Q: A leucine, the second of four in a row along one strand, lies at the heart of this site. The target is a bacterial leucine-binding protein domain-containing protein, and the binder is a 71-residue minibinder.

Target sequence: MCDELAESRASALLLLVGHPEPAVSIVRCVRRDQRLAGITIGAPAGQPEFPEWATLLGGDSAAIPFLRYLPERLGPLGVRVETALRERLAEAPSFVAFEGYDTVTVLAEALRTHGTDRARTAGSWPHVAVEGTRGRIQFTRTPGIGVWQWAWAPVQVVDRDPVHPDRFRILHEG

Starting binder: GKKKVAAIINSKDPKVVKAAKRKLKKFLKTADPKQSNTELFAEFQILMHRGELDDDDDDDDDDDVIVIPKN

The predicted pose of the binder on its target:
């Protein structure tokens, strides 16, 4: 694989693979190969955000851009929820934990405002909005499917800091 | 553009691999040639997340994008 990559003369490698494997093995292979020292590696969205990425890769985890689902800066609700989760988990919560909290918040608001009356729920759709742990939550219709999705979810493109791999450097805010 | 990008894709389905390759190729044609590869990947990932990349199925010319088998 690294021989093929070097022979291609590509300046960048996009990983669309799973974590921890084969992504960890591929990154290690590329980082050890002097022919590939200048290559930029892009990692799959969300997965390099987990602490296991830095644990398994050490220094090789750094300078690999990825899409982060948990913004570096949280508002007051997000900070309170993060603090409570750290105390219970004895570790930093993942973006999935914030999604779980936000799901309950959305459900509770829908029940408070609309109850079980489906006609009123449908007529009141533009008014269903809540402040979530990661920002304001409002829903939109996704073309081609009937699934409700959080509109304009806050995302960042980051990489892990080479000196402090538990920290993220913001490369782009969307 | 002159950027050459390799991709490793977790699928053996030729249609899935070909669609991903075409999206990346089309993105590279419109990308700012002054961007670093880091900025390029940042923009590509945001567009993929938002579903804003077209999949043009009429051309399989692939000289700017190379898919490397996962094996």
């Amino acid at each position: 694989m690294c021989d093929e990559l070097a022979e291609s003369r590509a300046s960048a490698l996009l990983l669309l693979v799973g974590h921890p494997e084969p992504a960890v093995s591929i990154v290690r292979c590329v980082r050890r190969d002097q022919r590939l020292a200048g290559i930029t590696i892009g990692a799959p969205a969300g997965q390099p955000e987990f602490p296991e990425w830095a644990t398994l890769l050490g220094g090789d985890s750094a300078a690999i851009p990825f899409l982060r689902y948990l913004p570096e800066r949280l508002g007051p609700l997000g900070v309170r929820v993060e603090t409570a989760l750290r105390e219970r988990l004895a570790e930093a919560p993942s973006f999935v934990a914030f999604e779980g909290y936000d799901t309950v918040t959305v459900l509770a608001e829908a029940l408070r405002t609309h109850g079980t009356d489906r006609a009123r729920t449908a007529g009141s759709w533009p008014h269903v909005a809540v402040e979530g742990t990661r920002g304001r939550i409002q829903f939109t219709r996704t073309p081609g499917i009937g699934v409700w999705q959080w509109a304009w979810a806050p995302v960042q493109v980051v990489d892990r800091d080479p000196v402090h791999p538990d920290r993220f450097r913001i490369l782009h805010e969307g | 553009g002159k950027k050459k990008v390799a991709a490793i894709i977790n699928s053996k389905d030729p249609k899935v691999v070909k669609a991903a390759k075409r999206k990346l190729k089309k993105f590279l044609k419109t990308a700012d040639p002054k961007q670093s590869n880091t900025e390029l990947f940042a923009e590509f990932q945001i567009l993929m997340h938002r579903g804003e990349l077209d999949d043009d199925d009429d051309d399989d010319d692939d000289d700017d994008v190379i898919v490397i088998p996962k094996n």

How do they fit together?

A: The binder's first strand pairs with the target's strand around that leucine, Leu14, while its second helix covers the neighboring surface. All structures here are computed, and every effect on binding is a prediction drawn from them, not a measurement.

Q: The first trial puts methionine in place of the binder's His49, a helix residue touching the target's Leu67, Tyr69 and Val155. Is predicted binding better, or not?

A: Not better; about unchanged. Methionine keeps only Tyr69, and small contact shifts elsewhere may offset the loss. The starting design remains the running best.

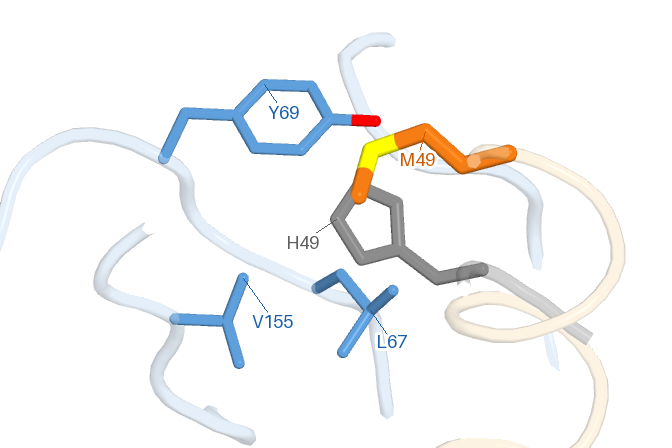
Methionine in place of His49 near the target's Leu67, Tyr69 and Val155, with the old side chain gray, the new one orange and target residues blue. In every panel, a dashed line is a polar contact in that particular model; a bond that most other predictions lack is treated as absent in the text.

Q: Next is glutamate in place of Ala6, a binder strand residue whose backbone hydrogen-bonds to the target's Ala12 and Leu14. Is the binder expected to attach better?

A: No, less well, and it has no dependable modeled placement. A charge probably sits badly in these largely nonpolar surroundings.

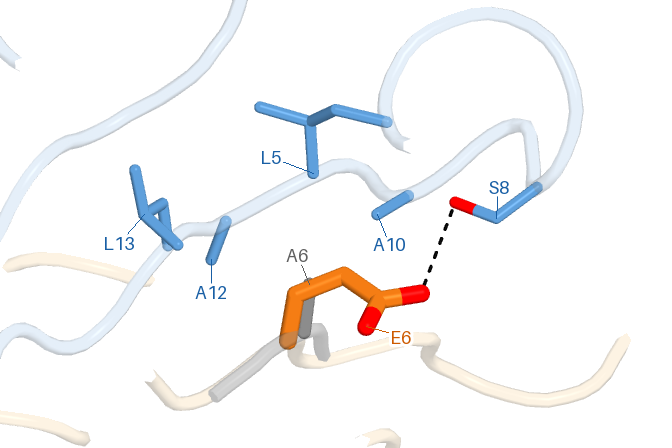
Glutamate in place of Ala6, by the target's Leu5, Ala10, Ala12 and Leu13.

Q: Take glutamate in place of Ala7 and histidine in place of Phe41. The binder's Ala7 grazes the target's Leu13 and Leu14, while its helical Phe41 nestles among target residues 12 to 14, 40 to 42 and Pro65. Any predicted binding penalty?

A: Yes, a large one, and the binder's position becomes uncertain. Both substitutions bring polarity to a greasy surface, so either could be responsible.

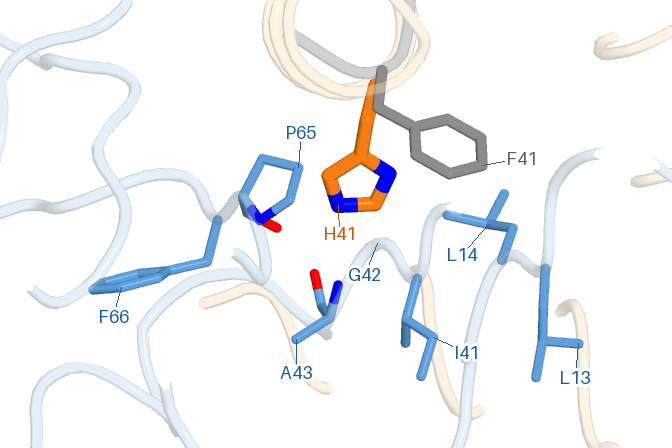
Histidine in place of Phe41, overlaid on the earlier design's pose, among the target's Leu13, Leu14, Ile41, Gly42 and Pro65.

Q: With isoleucine in place of the binder's strand-pairing Ala6, is computed binding better, or not?

A: Not better; much the same. Isoleucine keeps the backbone bonds and reaches the target's Leu5, Ala10 and Leu13, but the binder's second strand loses contacts with the target's first helix. There seems to be room here, which suggests glutamate's trouble is charge rather than size.

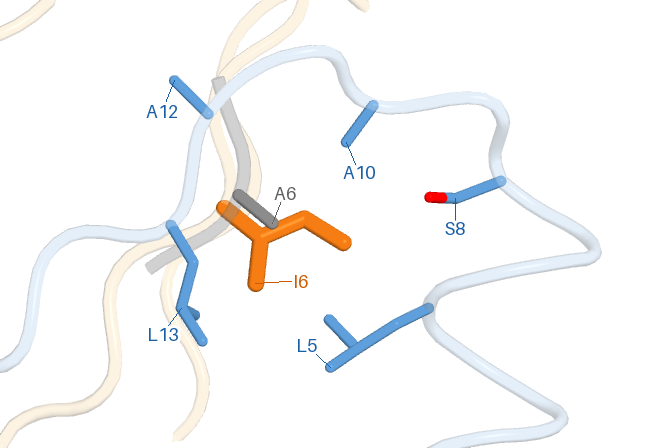
Isoleucine in place of Ala6, near the target's Leu5, Ala10 and Leu13.

Q: Now glutamate goes in place of both Lys4 and Ala7 on the binder's strand. Lys4 hydrogen-bonds to the backbone at the target's Ser8 and Ser11 and touches Ala10; Ala7 brushes the leucines. Does the binder attach better in the prediction?

A: No, far less well, with no reliable arrangement. Glutamate cannot donate lysine's side-chain hydrogen bond, and a charge at position 7 may again be unwelcome, but neither is tested alone.

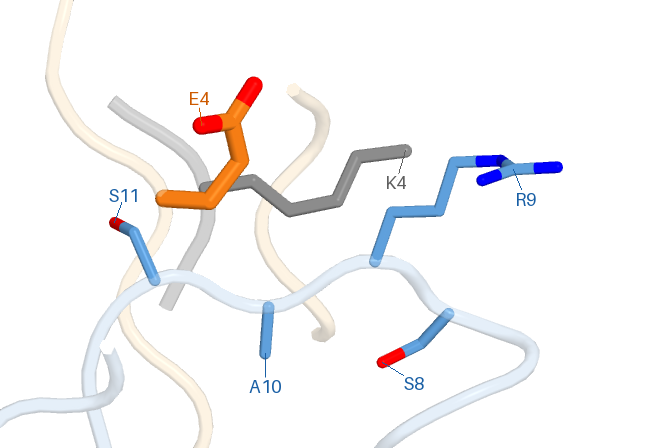
Glutamate in place of Lys4, beside the target's Ser8, Arg9, Ala10 and Ser11.

Q: Any expected penalty from threonine in place of Val5, a binder strand residue resting on the target's Ala12?

A: None, and no bonus either. Threonine only skims the target's Ala10 and Ala12. Its valine-like shape probably suits the strand, and the weakened contact seems to matter little.

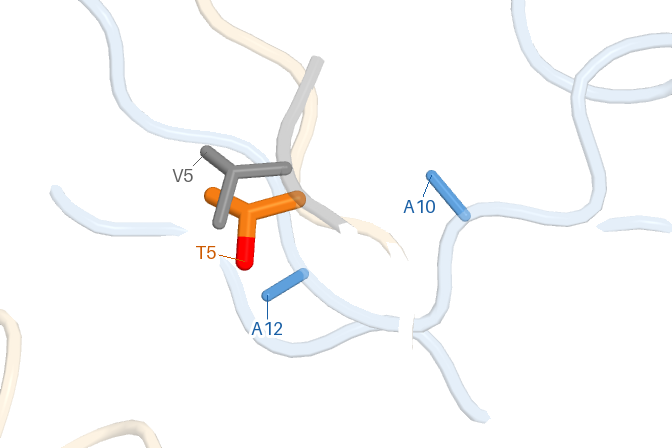
Threonine in place of Val5, near the target's Ala10 and Ala12.

Q: Consider aspartate in place of Asn10, in the loop after the binder's first strand. Asparagine pairs its backbone with the target's Leu16 and touches Val17. Is predicted binding better, or not?

A: Better, yes, and this becomes the running best. Aspartate makes the same contacts, while the binder's Met48 now meets the target's Leu16. That does not clearly explain the gain.

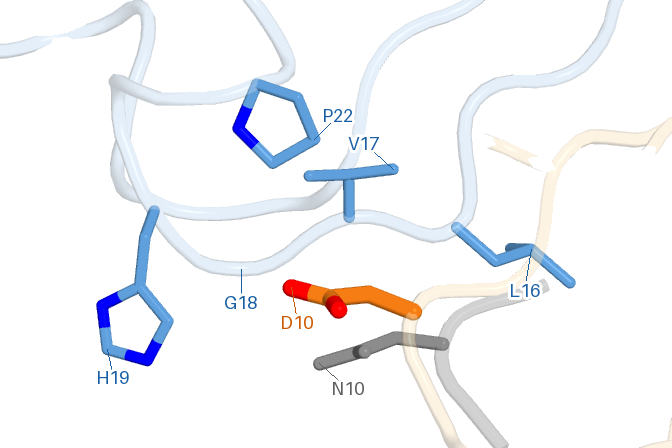
Aspartate in place of Asn10, by the target's Leu16, Val17, Gly18 and His19.

Q: On that design comes glutamate in place of the strand-pairing Ala6, with glutamine in place of Ala20, which just reaches the target's Leu16 from the binder's first helix. Is attachment expected to improve?

A: No, it is predicted to be far weaker. Glutamate retains the backbone bonds and lies against the target's Leu5 and Ala10; glutamine settles on Leu16, which the binder's Met48 leaves. Glutamate's earlier showing makes it a suspect, though glutamine may contribute.

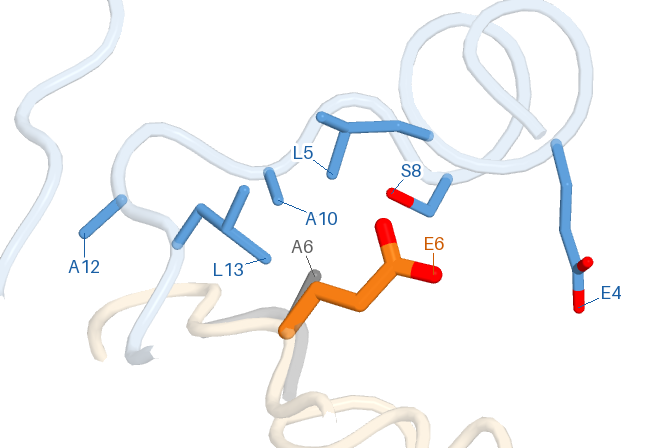
Glutamate in place of Ala6, near the target's Glu4, Leu5, Ser8 and Ala10.

Q: What about glutamine in place of the binder's Ala6, on the paired strand, plus asparagine in place of its Phe41, which spans the target's Leu14 and Ile41 region? Any computed penalty?

A: Yes, a large penalty, and no trustworthy placement. Losing the ring plausibly leaves a nonpolar patch uncovered, but glutamine's share cannot be separated.

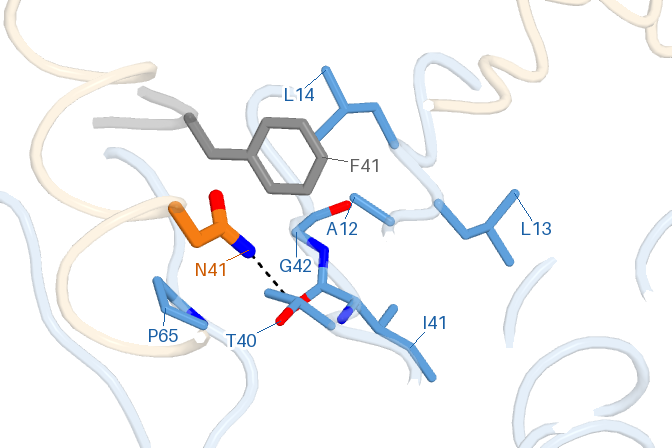
Asparagine in place of Phe41, among the target's Ala12, Leu13, Leu14, Thr40, Ile41 and Gly42.

Q: On the binder's second helix, isoleucine goes in place of Gln45 and methionine in place of Ile46. Gln45 hydrogen-bonds to the target's backbone at Ala43, Pro65 and Leu67 and touches Phe66; Ile46 contacts Val157 and His172. Is modeled binding better, or not?

A: Better, yes, and both substitutions enter the running best. Isoleucine lies against the target's Pro44, Pro65, Phe66, Leu67 and Val157. Methionine keeps its predecessor's partners and adds Val155, Gln156 and Gly174. Broader nonpolar contact apparently outweighs the lost hydrogen bonds, though the credit belongs to the pair.

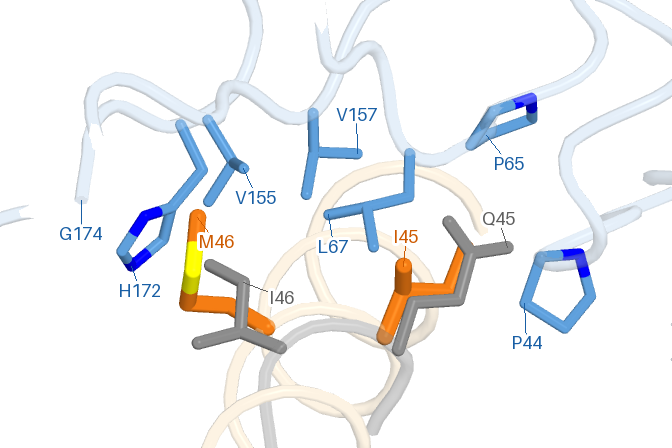
Isoleucine in place of Gln45 and methionine in place of Ile46, by the target's Pro44, Pro65, Leu67, Val155, Val157 and His172.

Q: Next come tryptophan in place of Ile8 and glutamate in place of Ala42. The binder's Ile8 pairs with the target's Leu14 and Leu16 and touches Met1, Leu13, Leu15 and Ile26; its helical Ala42 touches Val157. Is the binder predicted to attach better?

A: No, less well. Tryptophan keeps the pairing but trades the target's Leu13 and Leu15 for Val17 and Pro22. Glutamate meets Val157 and Leu171, and the binder's Met46 loses some reach. Either an oversized ring or a charge against nonpolar residues could account for it.

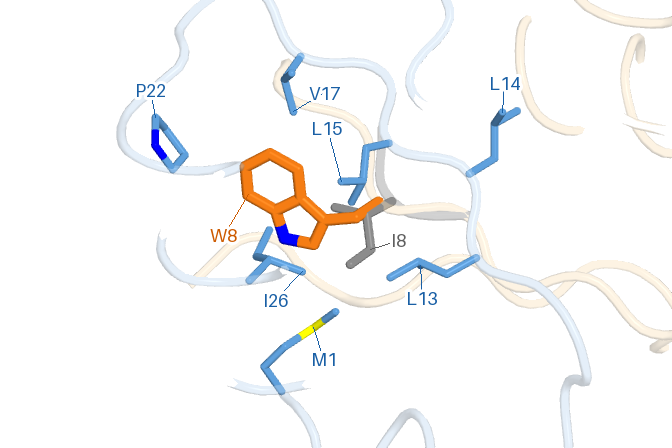
Tryptophan in place of Ile8, among the target's Met1, Leu13, Leu15, Val17, Pro22 and Ile26.

Q: Any predicted penalty from threonine alone in place of the binder's Ala42, next to the target's Val157?

A: None, and no bonus. Threonine adds the target's His172, but neighboring binder residues lose contacts with Pro65, Gln156 and Leu171, so the effects may cancel. Alanine stays.

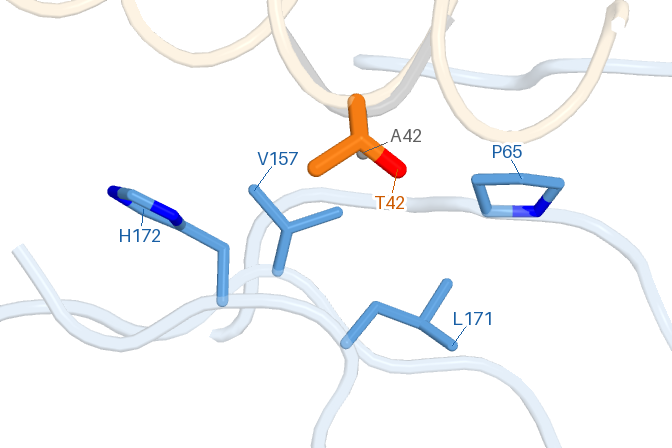
Threonine in place of Ala42, near the target's Val157, Leu171 and His172.

Q: Then there is isoleucine in place of the binder's Ala7, which brushes the target's Leu13 and Leu14, with asparagine in place of Lys26, a first-helix residue without steady target contact. Is expected binding better, or not?

A: Better, yes; both carry forward. Isoleucine touches those leucines and Leu16 only lightly, asparagine makes no lasting contact, and the binder's Asp10 gains a hydrogen bond to the backbone of the target's Gly18. A branched side chain may steady the strand, but the contacts do not establish which substitution helps.

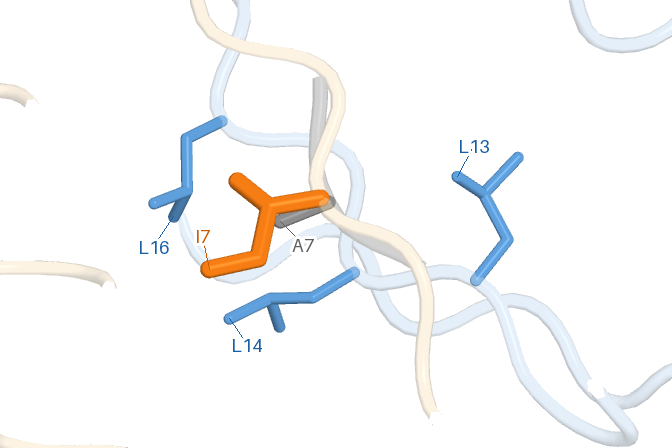
Isoleucine in place of Ala7, beside the target's Leu13, Leu14 and Leu16.

Q: Asn37, on the binder's second helix, hydrogen-bonds to the side chain and backbone of the target's Ser11 and touches Ala12 and Thr40. With aspartate in place of Asn37, is modeled attachment better?

A: No, it is weaker. Only the Thr40 contact survives. Asparagine's amide can donate hydrogen bonds and aspartate's carboxylate cannot, which likely explains losing Ser11.

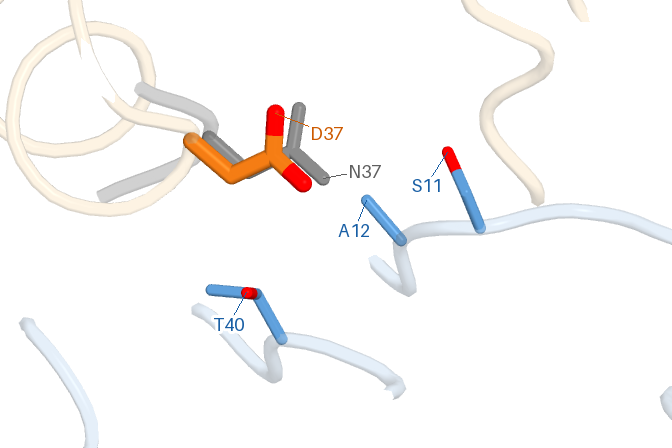
Aspartate in place of Asn37, by the target's Ser11, Ala12 and Thr40.

Q: Take asparagine in place of Arg22 and lysine in place of Thr38. The binder's Arg22, on its first helix, has no stable target contact; its Thr38, on the second, touches the target's Leu171. Any computed penalty?

A: None, and no bonus either, so neither is kept. Asparagine also stays clear of the target. Lysine keeps Leu171, adds Pro65 and forms a salt bridge with Asp159, but the target's nearby Arg169 may cancel that attraction.

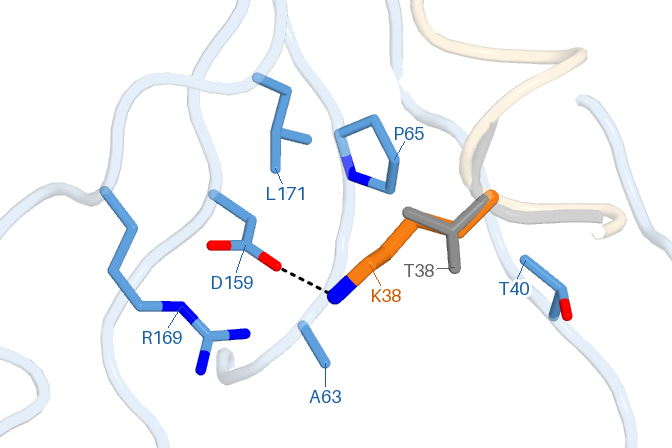
Lysine in place of Thr38, near the target's Pro65, Asp159, Arg169 and Leu171.

Q: Which design is best overall?

A: The one carrying Ile7, Asp10, Asn26, Ile45 and Met46. It is predicted to bind far better than the start, with a confidently modeled interface.

Final binder: GKKKVAIIIDSKDPKVVKAAKRKLKNFLKTADPKQSNTELFAEFIMLMHRGELDDDDDDDDDDDVIVIPKN

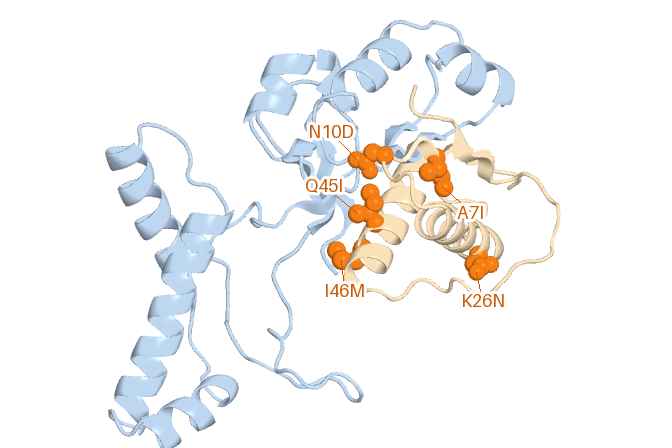
The whole final complex, with the target pale blue, the binder pale orange and side chains that differ from the start as orange spheres.

Q: What does this target want from a binder?

A: The predictions favor a strand paired through binder positions 4, 6, 8 and 10, with lysine at 4, an uncharged nonpolar residue at 6, isoleucine at 8 and aspartate at 10. On the helix they favor a hydrogen-bond donor at 37 for the target's Ser11, phenylalanine at 41 over its Leu14 patch, a small residue at 42, and isoleucine and methionine at 45 and 46 around its Val157. Isoleucine at 7 with asparagine at 26 is favored as a pair, while positions 5, 38 and 49 tolerate the substitutions tried.

They argue against acidic residues at binder positions 6 and 37. Glutamate at 4, 7 or 42, tryptophan at 8 and polar replacements at 41 also look best avoided, though each appears only alongside another substitution.